# Antibody Fv substitutions against a DUF1330 domain-containing protein

Target, a DUF1330 domain-containing protein from Pseudomonadota: MAAYLIADVDITDAAVFEEYRRDVPATEARYGGRYIARGGATKVLEGDWEPHRLVIVEFPNMASLMEWYDSPEYGRLKAIRERSARTRIIALEGMIPTD

Starting Fv: VH: EVQLVQSGAEVKKPGESLKISCKGSGYTSTRDFIAWVRQMPGKGLEWMGMILPILSYTRYSPSFQGQVTISADKSITTAYLQWSSLKASDTAMYYCARDPDPPSHSLAYWGQGTLVTVSS VL: DIVMTQTPLSSPVTLGQPASISCRSSQSLLHSNGKNYLSWLQQRPGQPPRLLIYKASNRASGVPDRFSGSGAGTDFTLKISRVEAEDVGVYYCMQSLDFPYTFGGGTKVEIK

Structure prediction before any mutation:
Amino acid sequence: MAAYLIADVDITDAAVFEEYRRDVPATEARYGGRYIARGGATKVLEGDWEPHRLVIVEFPNMASLMEWYDSPEYGRLKAIRERSARTRIIALEGMIPTD
Amino acid sequence: EVQLVQSGAEVKKPGESLKISCKGSGYTSTRDFIAWVRQMPGKGLEWMGMILPILSYTRYSPSFQGQVTISADKSITTAYLQWSSLKASDTAMYYCARDPDPPSHSLAYWGQGTLVTVSS
Amino acid sequence: DIVMTQTPLSSPVTLGQPASISCRSSQSLLHSNGKNYLSWLQQRPGQPPRLLIYKASNRASGVPDRFSGSGAGTDFTLKISRVEAEDVGVYYCMQSLDFPYTFGGGTKVEIK
């Protein structure tokens, strides 16, 4: 079952955040992650959720996503993100394919 | 079995260019990072940098940034270490090493080494 | 860069006796996930390095149980419980917590 990292990122220091943006794809790729969406334009269709920068990364399974999140290579980048953005991040378990 | 096979020994003159290779065989993945490690004659080990072939993402030790180029051919899981202009001080043994997928955060597999000799 | 300091520089040992090698890092190698990102490598004469221990205490595949790693944070130890002739070589610690990865200066184990 695929798993999805979904992040809503409110960048507060663009110069510092660039260091995070530059290096984080390699850490995700190491654990099988691939971008589904990376800061694309959004339209609010209903409700009052207005995301800032929305990022979706697909991992092969929840275990791989959690191994990435808990990895030392991501840990240093997480610190950079925390001092340069306000974020809300979830891990979402995907569906088992039905045939 | 996983094996890393490096290109053969090189004897060069200062100012010449050189590209040495490290090819994975057996089970290998483009999500493995491949590191280059220098060992000068009679000295210890120095981590030079790495590449993640699937993204061509490189990181260099500050001591080697701008001194060498690390690259990869993803289609054959081969990494390269290049000099544009060799110096006598580049005389050393050069190893490639691999941290596999899934990551062990170690250098679990090593090539046999490539001896590079740079002399007038 | 994280500086790795090994002692002793040389460890002459009688066959069958223990050997102990120390490694100290300039900053903690303990990640918030509870793991220490420290490896031990063996380089026999004329050979490439070989992984012995990863994440401080885990033996790599095919490594005899006479090799053990211990320690946490900034202080780590490799022990060989009974040195055999094949254990002659140079031993390195390496940190993999942060780039660039860095090595200790090495400890030469030899039979006296």

The site is mostly helical and draws on two stretches of the target, R22 to G32 and E67 to R76. At the start, the heavy chain mainly covers the first and the light chain the second. Binder residues are labelled heavy or light and numbered sequentially along each chain. All structures and outcomes here are computed predictions, and none comes from an experiment.

## Light H31Y

Light H31Y outperforms the starting design in silico. The CDR-L1 histidine rests against target S71 and P72 and hydrogen-bonds to the backbone of target D70. Tyrosine keeps the packing but gives up the bond, while light L97 replaces heavy H105 against target P72. A larger aromatic ring may suit this proline surface. The variant becomes the reference, the best design so far, on which the next step builds.

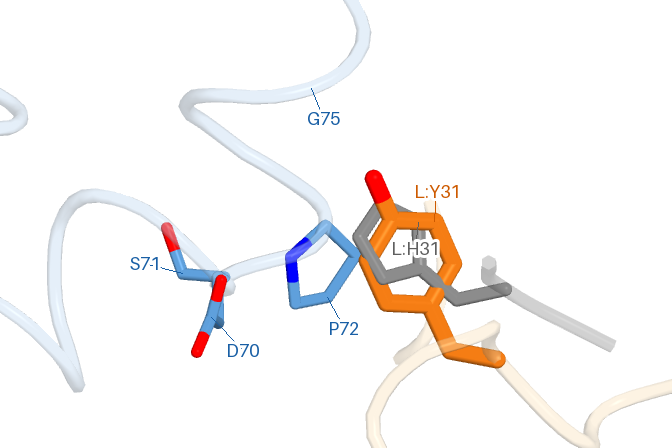
Light H31Y beside target D70, S71 and P72, with the old side chain gray, the new one orange and target residues blue. Throughout, dashed lines are the polar contacts of just the one model drawn; the description keeps to bonds found in a majority of the models.

## Light Y37W

Light Y37W is predicted to be very harmful and is discarded. The CDR-L1 tyrosine lies against target P72, whereas the tryptophan variant cannot be placed reliably on the target. The indole may be too bulky, though no dependable structure confirms this.

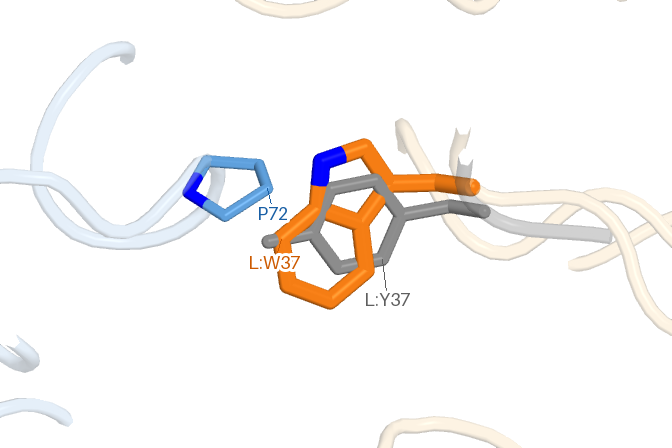
Light Y37W with target P72.

## Light Y37H

Light Y37H underperforms the reference in silico. Histidine still meets target P72, so the contacts alone do not explain the decline. Its smaller, more polar ring may cover the proline less well. Tyrosine stays.

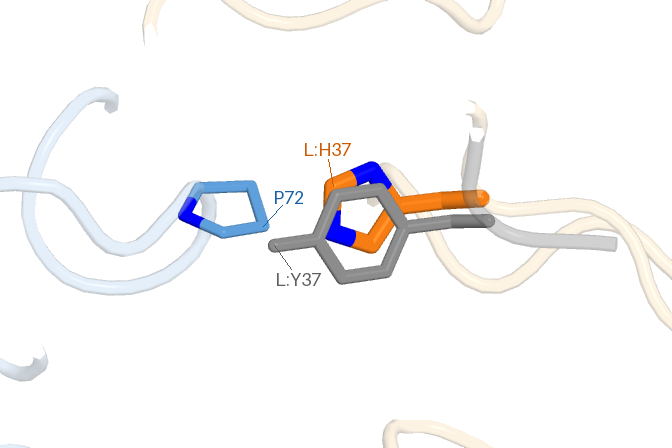
Light Y37H beside target P72.

## Heavy D32L + P100D + P103T + H105I

Heavy D32L + P100D + P103T + H105I underperforms by a wide margin in silico and is dropped. In CDR-H3, isoleucine cannot form the hydrogen bonds of heavy H105 to target Y31 and E73, and threonine loses the packing of heavy P103 on target R30 and Y31. Backbone hydrogen bonds from heavy positions 31, 99 and 100 to target R30 also disappear. Heavy position 32 only grazes that arginine in either form. The loss of this polar network probably matters, but no single substitution can be blamed.

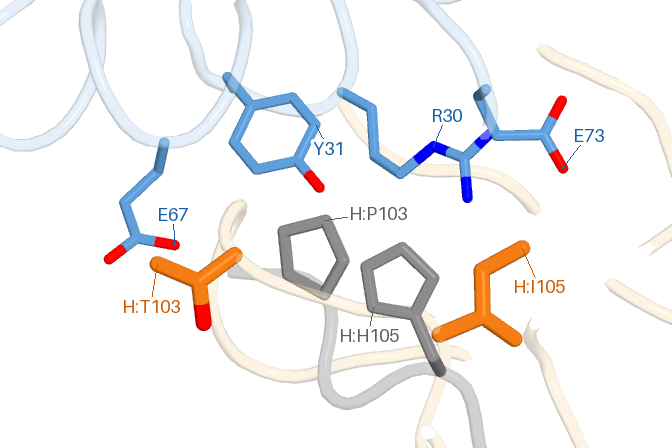
Heavy P103T + H105I with target R30, Y31, E67 and E73.

## Heavy D99E + H105Q

Heavy D99E + H105Q is predicted to be harmful, so the reference stands. Glutamate preserves the salt bridge to target R30, but heavy positions 99 and 31 lose their backbone hydrogen bonds to it. Glutamine finds no lasting partner where histidine bonds to target Y31 and E73, perhaps because a flexible amide is harder to hold in place than a ring.

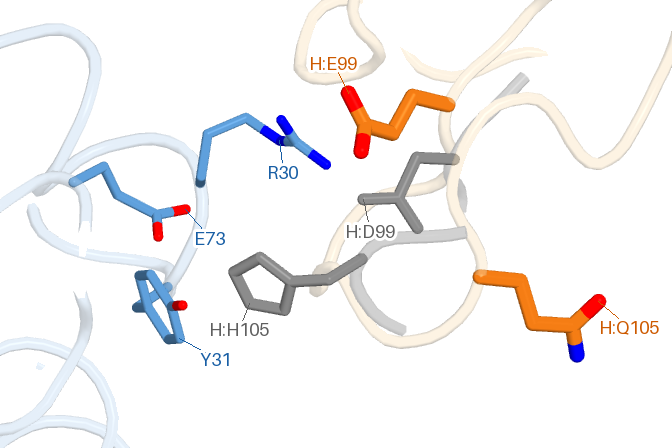
Heavy D99E + H105Q near target R30, Y31 and E73.

## Heavy F33Y + D99E

In silico, heavy F33Y + D99E outperforms the reference and replaces it. The CDR-H1 ring lies against target R30 before and after. The longer acid keeps its salt bridge to that arginine and trades a backbone hydrogen bond for packing. Neither substitution is tested alone, but the presence of heavy E99 here suggests that heavy H105Q is the liability in the previous step.

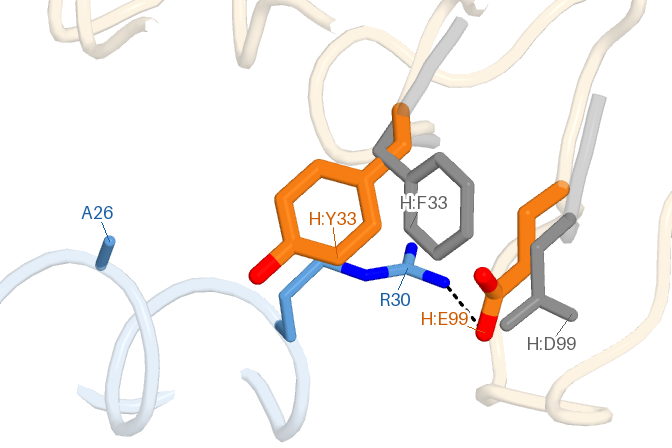
Heavy F33Y + D99E with target A26 and R30.

## Heavy P103W + light L97D

Heavy P103W + light L97D is predicted to be strongly harmful and is not kept. Tryptophan retains proline's contact with target Y31 and reaches target S64 and E67, but leaves target R30. Heavy P100 loses its backbone bond to that arginine, although heavy P102 gains packing there. In CDR-L3, aspartate adds a salt bridge to target R76 while giving up leucine's contact with target P72. The new contacts apparently fail to offset those lost.

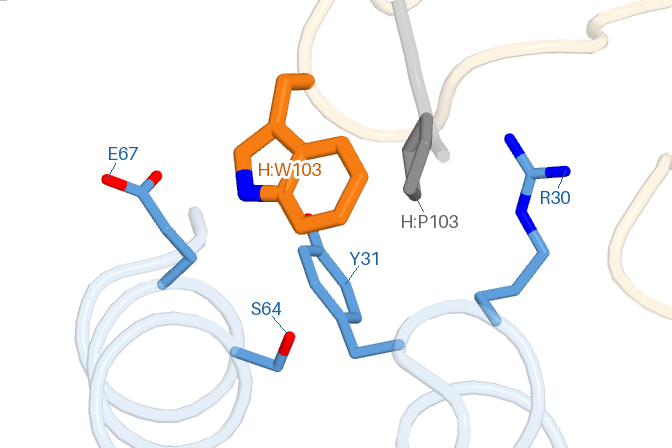
Heavy P103W among target R30, Y31, S64 and E67.

## Heavy P103M + light N33H

Heavy P103M + light N33H also falls far below the reference in silico and is set aside. Methionine loses proline's packing on target R30 and Y31 and merely brushes target E67. In CDR-L1, histidine bonds to and lies against target D70, whose backbone now bonds to light S32 instead of light N33. The lost heavy-chain packing is a plausible cause, though it is not isolated.

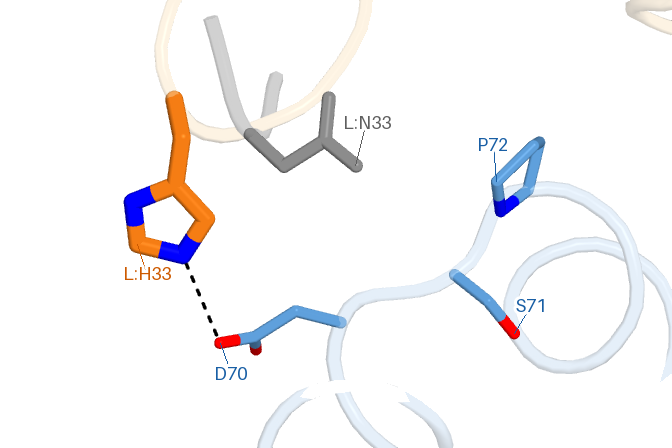
Light N33H beside target D70, S71 and P72.

## Heavy R31N + D32L + I54L + P103T

Heavy R31N + D32L + I54L + P103T is predicted to be helpful and gives the new reference. Asparagine keeps a hydrogen bond to the backbone of target A29 but drops arginine's contacts with target R30 and G32. Heavy positions 32 and 54 remain marginal. Threonine shifts from proline's partners, target R30 and Y31, to target E67. Heavy P102 now lies against target R30 and takes over the backbone bond from heavy P100.

This rearrangement may underlie the gain, although no one substitution earns the credit. Heavy D32L and P103T are evidently tolerable here, which points to heavy P100D or H105I in the earlier set.

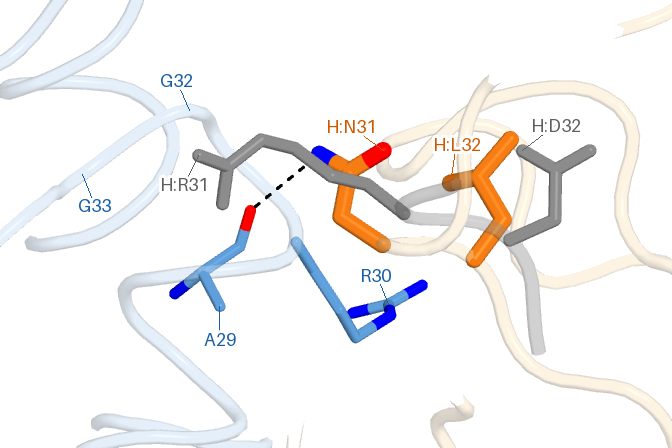
Heavy R31N + D32L with target A29, R30, G32 and G33.

## Heavy A108F

Heavy A108F is predicted to be harmless, with no clear benefit. Neither side chain at this CDR-H3 position engages the target consistently, and the reference keeps alanine.

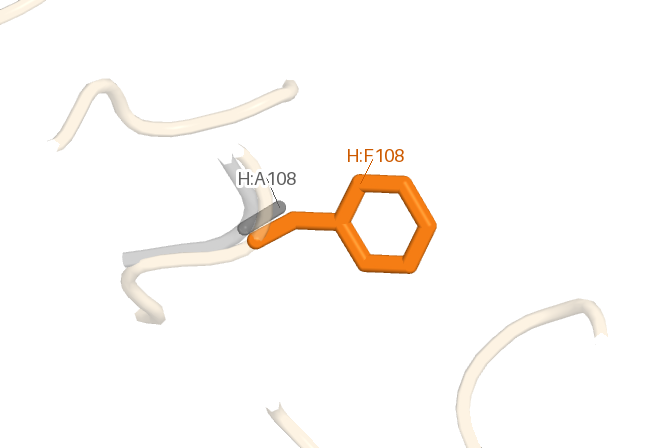
Heavy A108F, with no target residue near enough to draw.

## Light Y31H + D98S

Light Y31H + D98S underperforms in silico and is not carried forward. Histidine keeps the packing on target S71 and P72 and restores the bond to the target D70 backbone. Serine removes a CDR-L3 acid that lightly touches target R76. The result agrees with the earlier preference for tyrosine, though the lost charge may contribute.

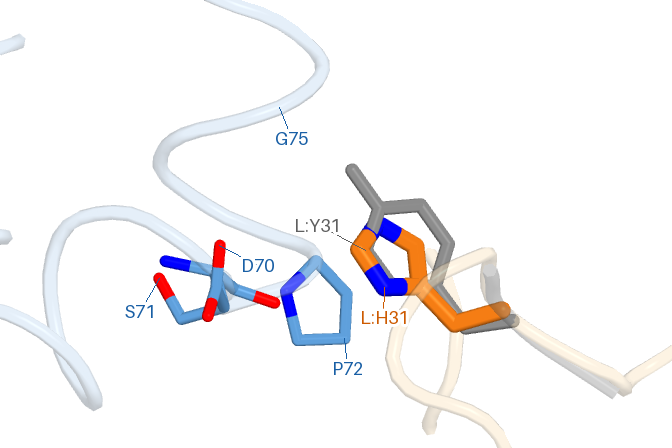
Light Y31H near target D70, S71 and P72.

## Heavy E99R + light D98G

Predicted to be severely harmful, heavy E99R + light D98G is rejected. The variant yields no trustworthy model of the complex. It puts a positive charge in place of the salt-bridge partner of target R30 and removes an acid near target R76, so poorer charge matching is a reasonable inference.

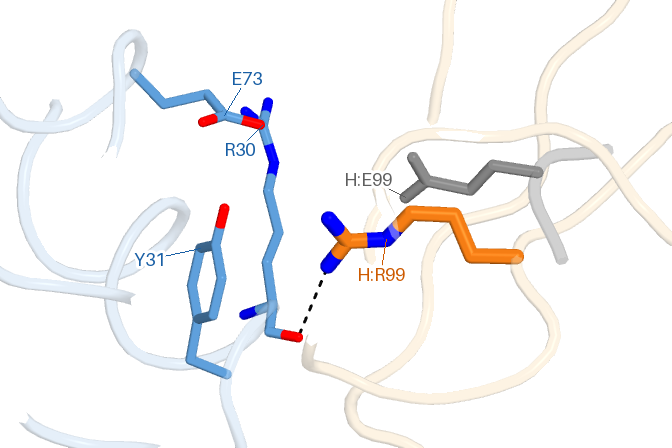
Heavy E99R with target R30, Y31 and E73.

## Heavy D101K

Heavy D101K greatly underperforms in silico, and aspartate stays. This CDR-H3 acid only skims target R30, and lysine makes no stable contact. Nevertheless, heavy P102 loses a backbone hydrogen bond to target Y31, and light K35 loses its salt bridge to target E67. Despite contacts gained by heavy N31 and H105, reversing the charge near target R30 may unsettle the loop.

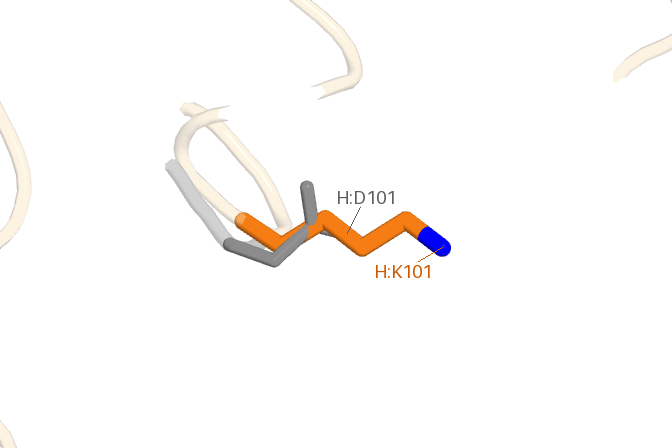
Heavy D101K, with no target residue within drawing range.

## Heavy N31L + L32W

Heavy N31L + L32W is predicted to be very harmful, leaving the reference unchanged. Leucine touches target A29 but cannot supply asparagine's hydrogen bond to its backbone, and tryptophan finds no steady partner. Heavy H105 gains contacts, while heavy L52, P102 and T103 lose contacts with target R30, Y31 and E67, respectively. Added hydrophobic bulk in CDR-H1 may disturb neighbouring loops.

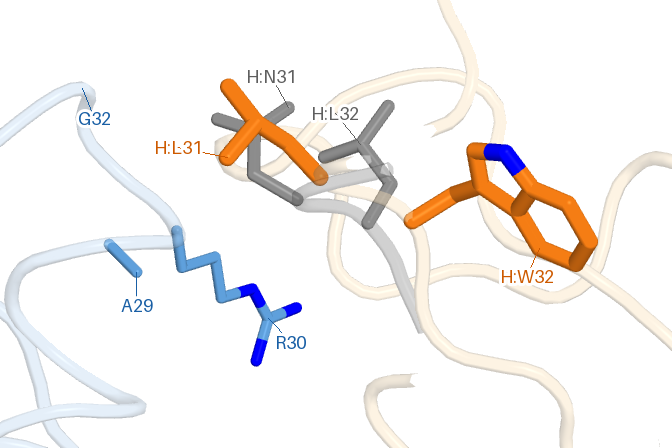
Heavy N31L + L32W beside target A29, R30 and G32.

## Heavy N31R + I34V + L54A + E99D

In silico, heavy N31R + I34V + L54A + E99D underperforms sharply and is discarded. Arginine keeps the bond to the target A29 backbone and also reaches that of target G33, and aspartate still pairs with target R30. Alanine loses only a faint contact with target A29, while heavy position 34 stays off the interface. These modest changes do not explain so large a decline.

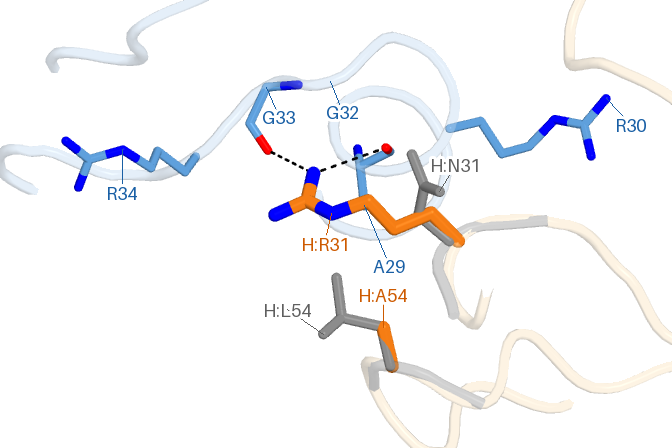
Heavy N31R + L54A with target A29, R30, G32, G33 and R34.

## Light F99E

Light F99E is predicted to be helpful and joins the reference. Neither residue at this CDR-L3 position holds a persistent contact, so direct interactions do not account for the gain. Longer-range attraction to nearby target R76 is one possibility.

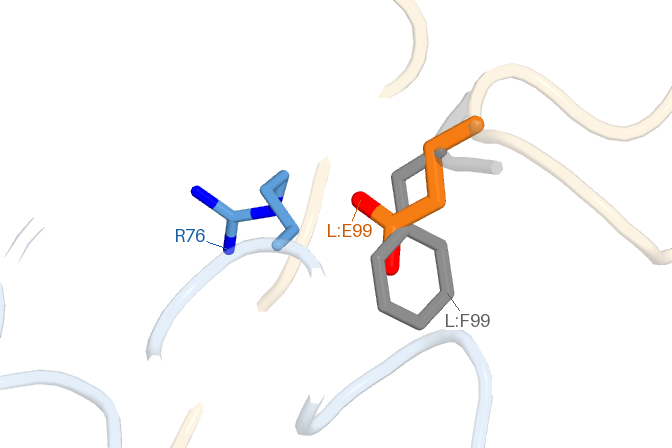
Light F99E near target R76.

## The final design and what the target favors

The best design carries heavy R31N + D32L + F33Y + I54L + D99E + P103T and light H31Y + F99E. It far outperforms the start in silico, and its interface is predicted with confidence.

Final Fv: VH: EVQLVQSGAEVKKPGESLKISCKGSGYTSTNLYIAWVRQMPGKGLEWMGMILPLLSYTRYSPSFQGQVTISADKSITTAYLQWSSLKASDTAMYYCAREPDPTSHSLAYWGQGTLVTVSS VL: DIVMTQTPLSSPVTLGQPASISCRSSQSLLYSNGKNYLSWLQQRPGQPPRLLIYKASNRASGVPDRFSGSGAGTDFTLKISRVEAEDVGVYYCMQSLDEPYTFGGGTKVEIK

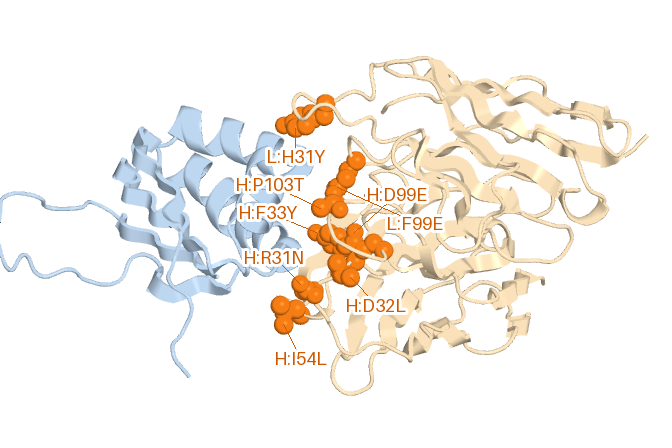
The whole final complex, with the target pale blue, the binder pale orange and side chains that differ from the start as orange spheres.

The predictions favor surrounding target R30 with an acid at heavy 99, an aromatic ring at heavy 33 and nonpolar packing from heavy L52 and P102. Heavy L55 and Y57 cover target A26, heavy Y57 and R59 bond to target D23, and a hydrogen-bond donor at heavy 31 meets the target A29 backbone. Histidine at heavy 105 links target Y31 and E73.

Around target P72, the predictions favor tyrosines at light 31 and 37 and leucine at light 97. Light N33 bonds to the target D70 backbone, light K35 and the compact heavy T103 meet target E67, and an acid is preferred to phenylalanine at light 99.

They disfavor lysine at heavy 101 and tryptophan or histidine at light 37. On the weaker evidence of combined substitutions, they also argue against a positive charge at heavy 99, large side chains at heavy 103, tryptophan at heavy 32 and replacing heavy H105.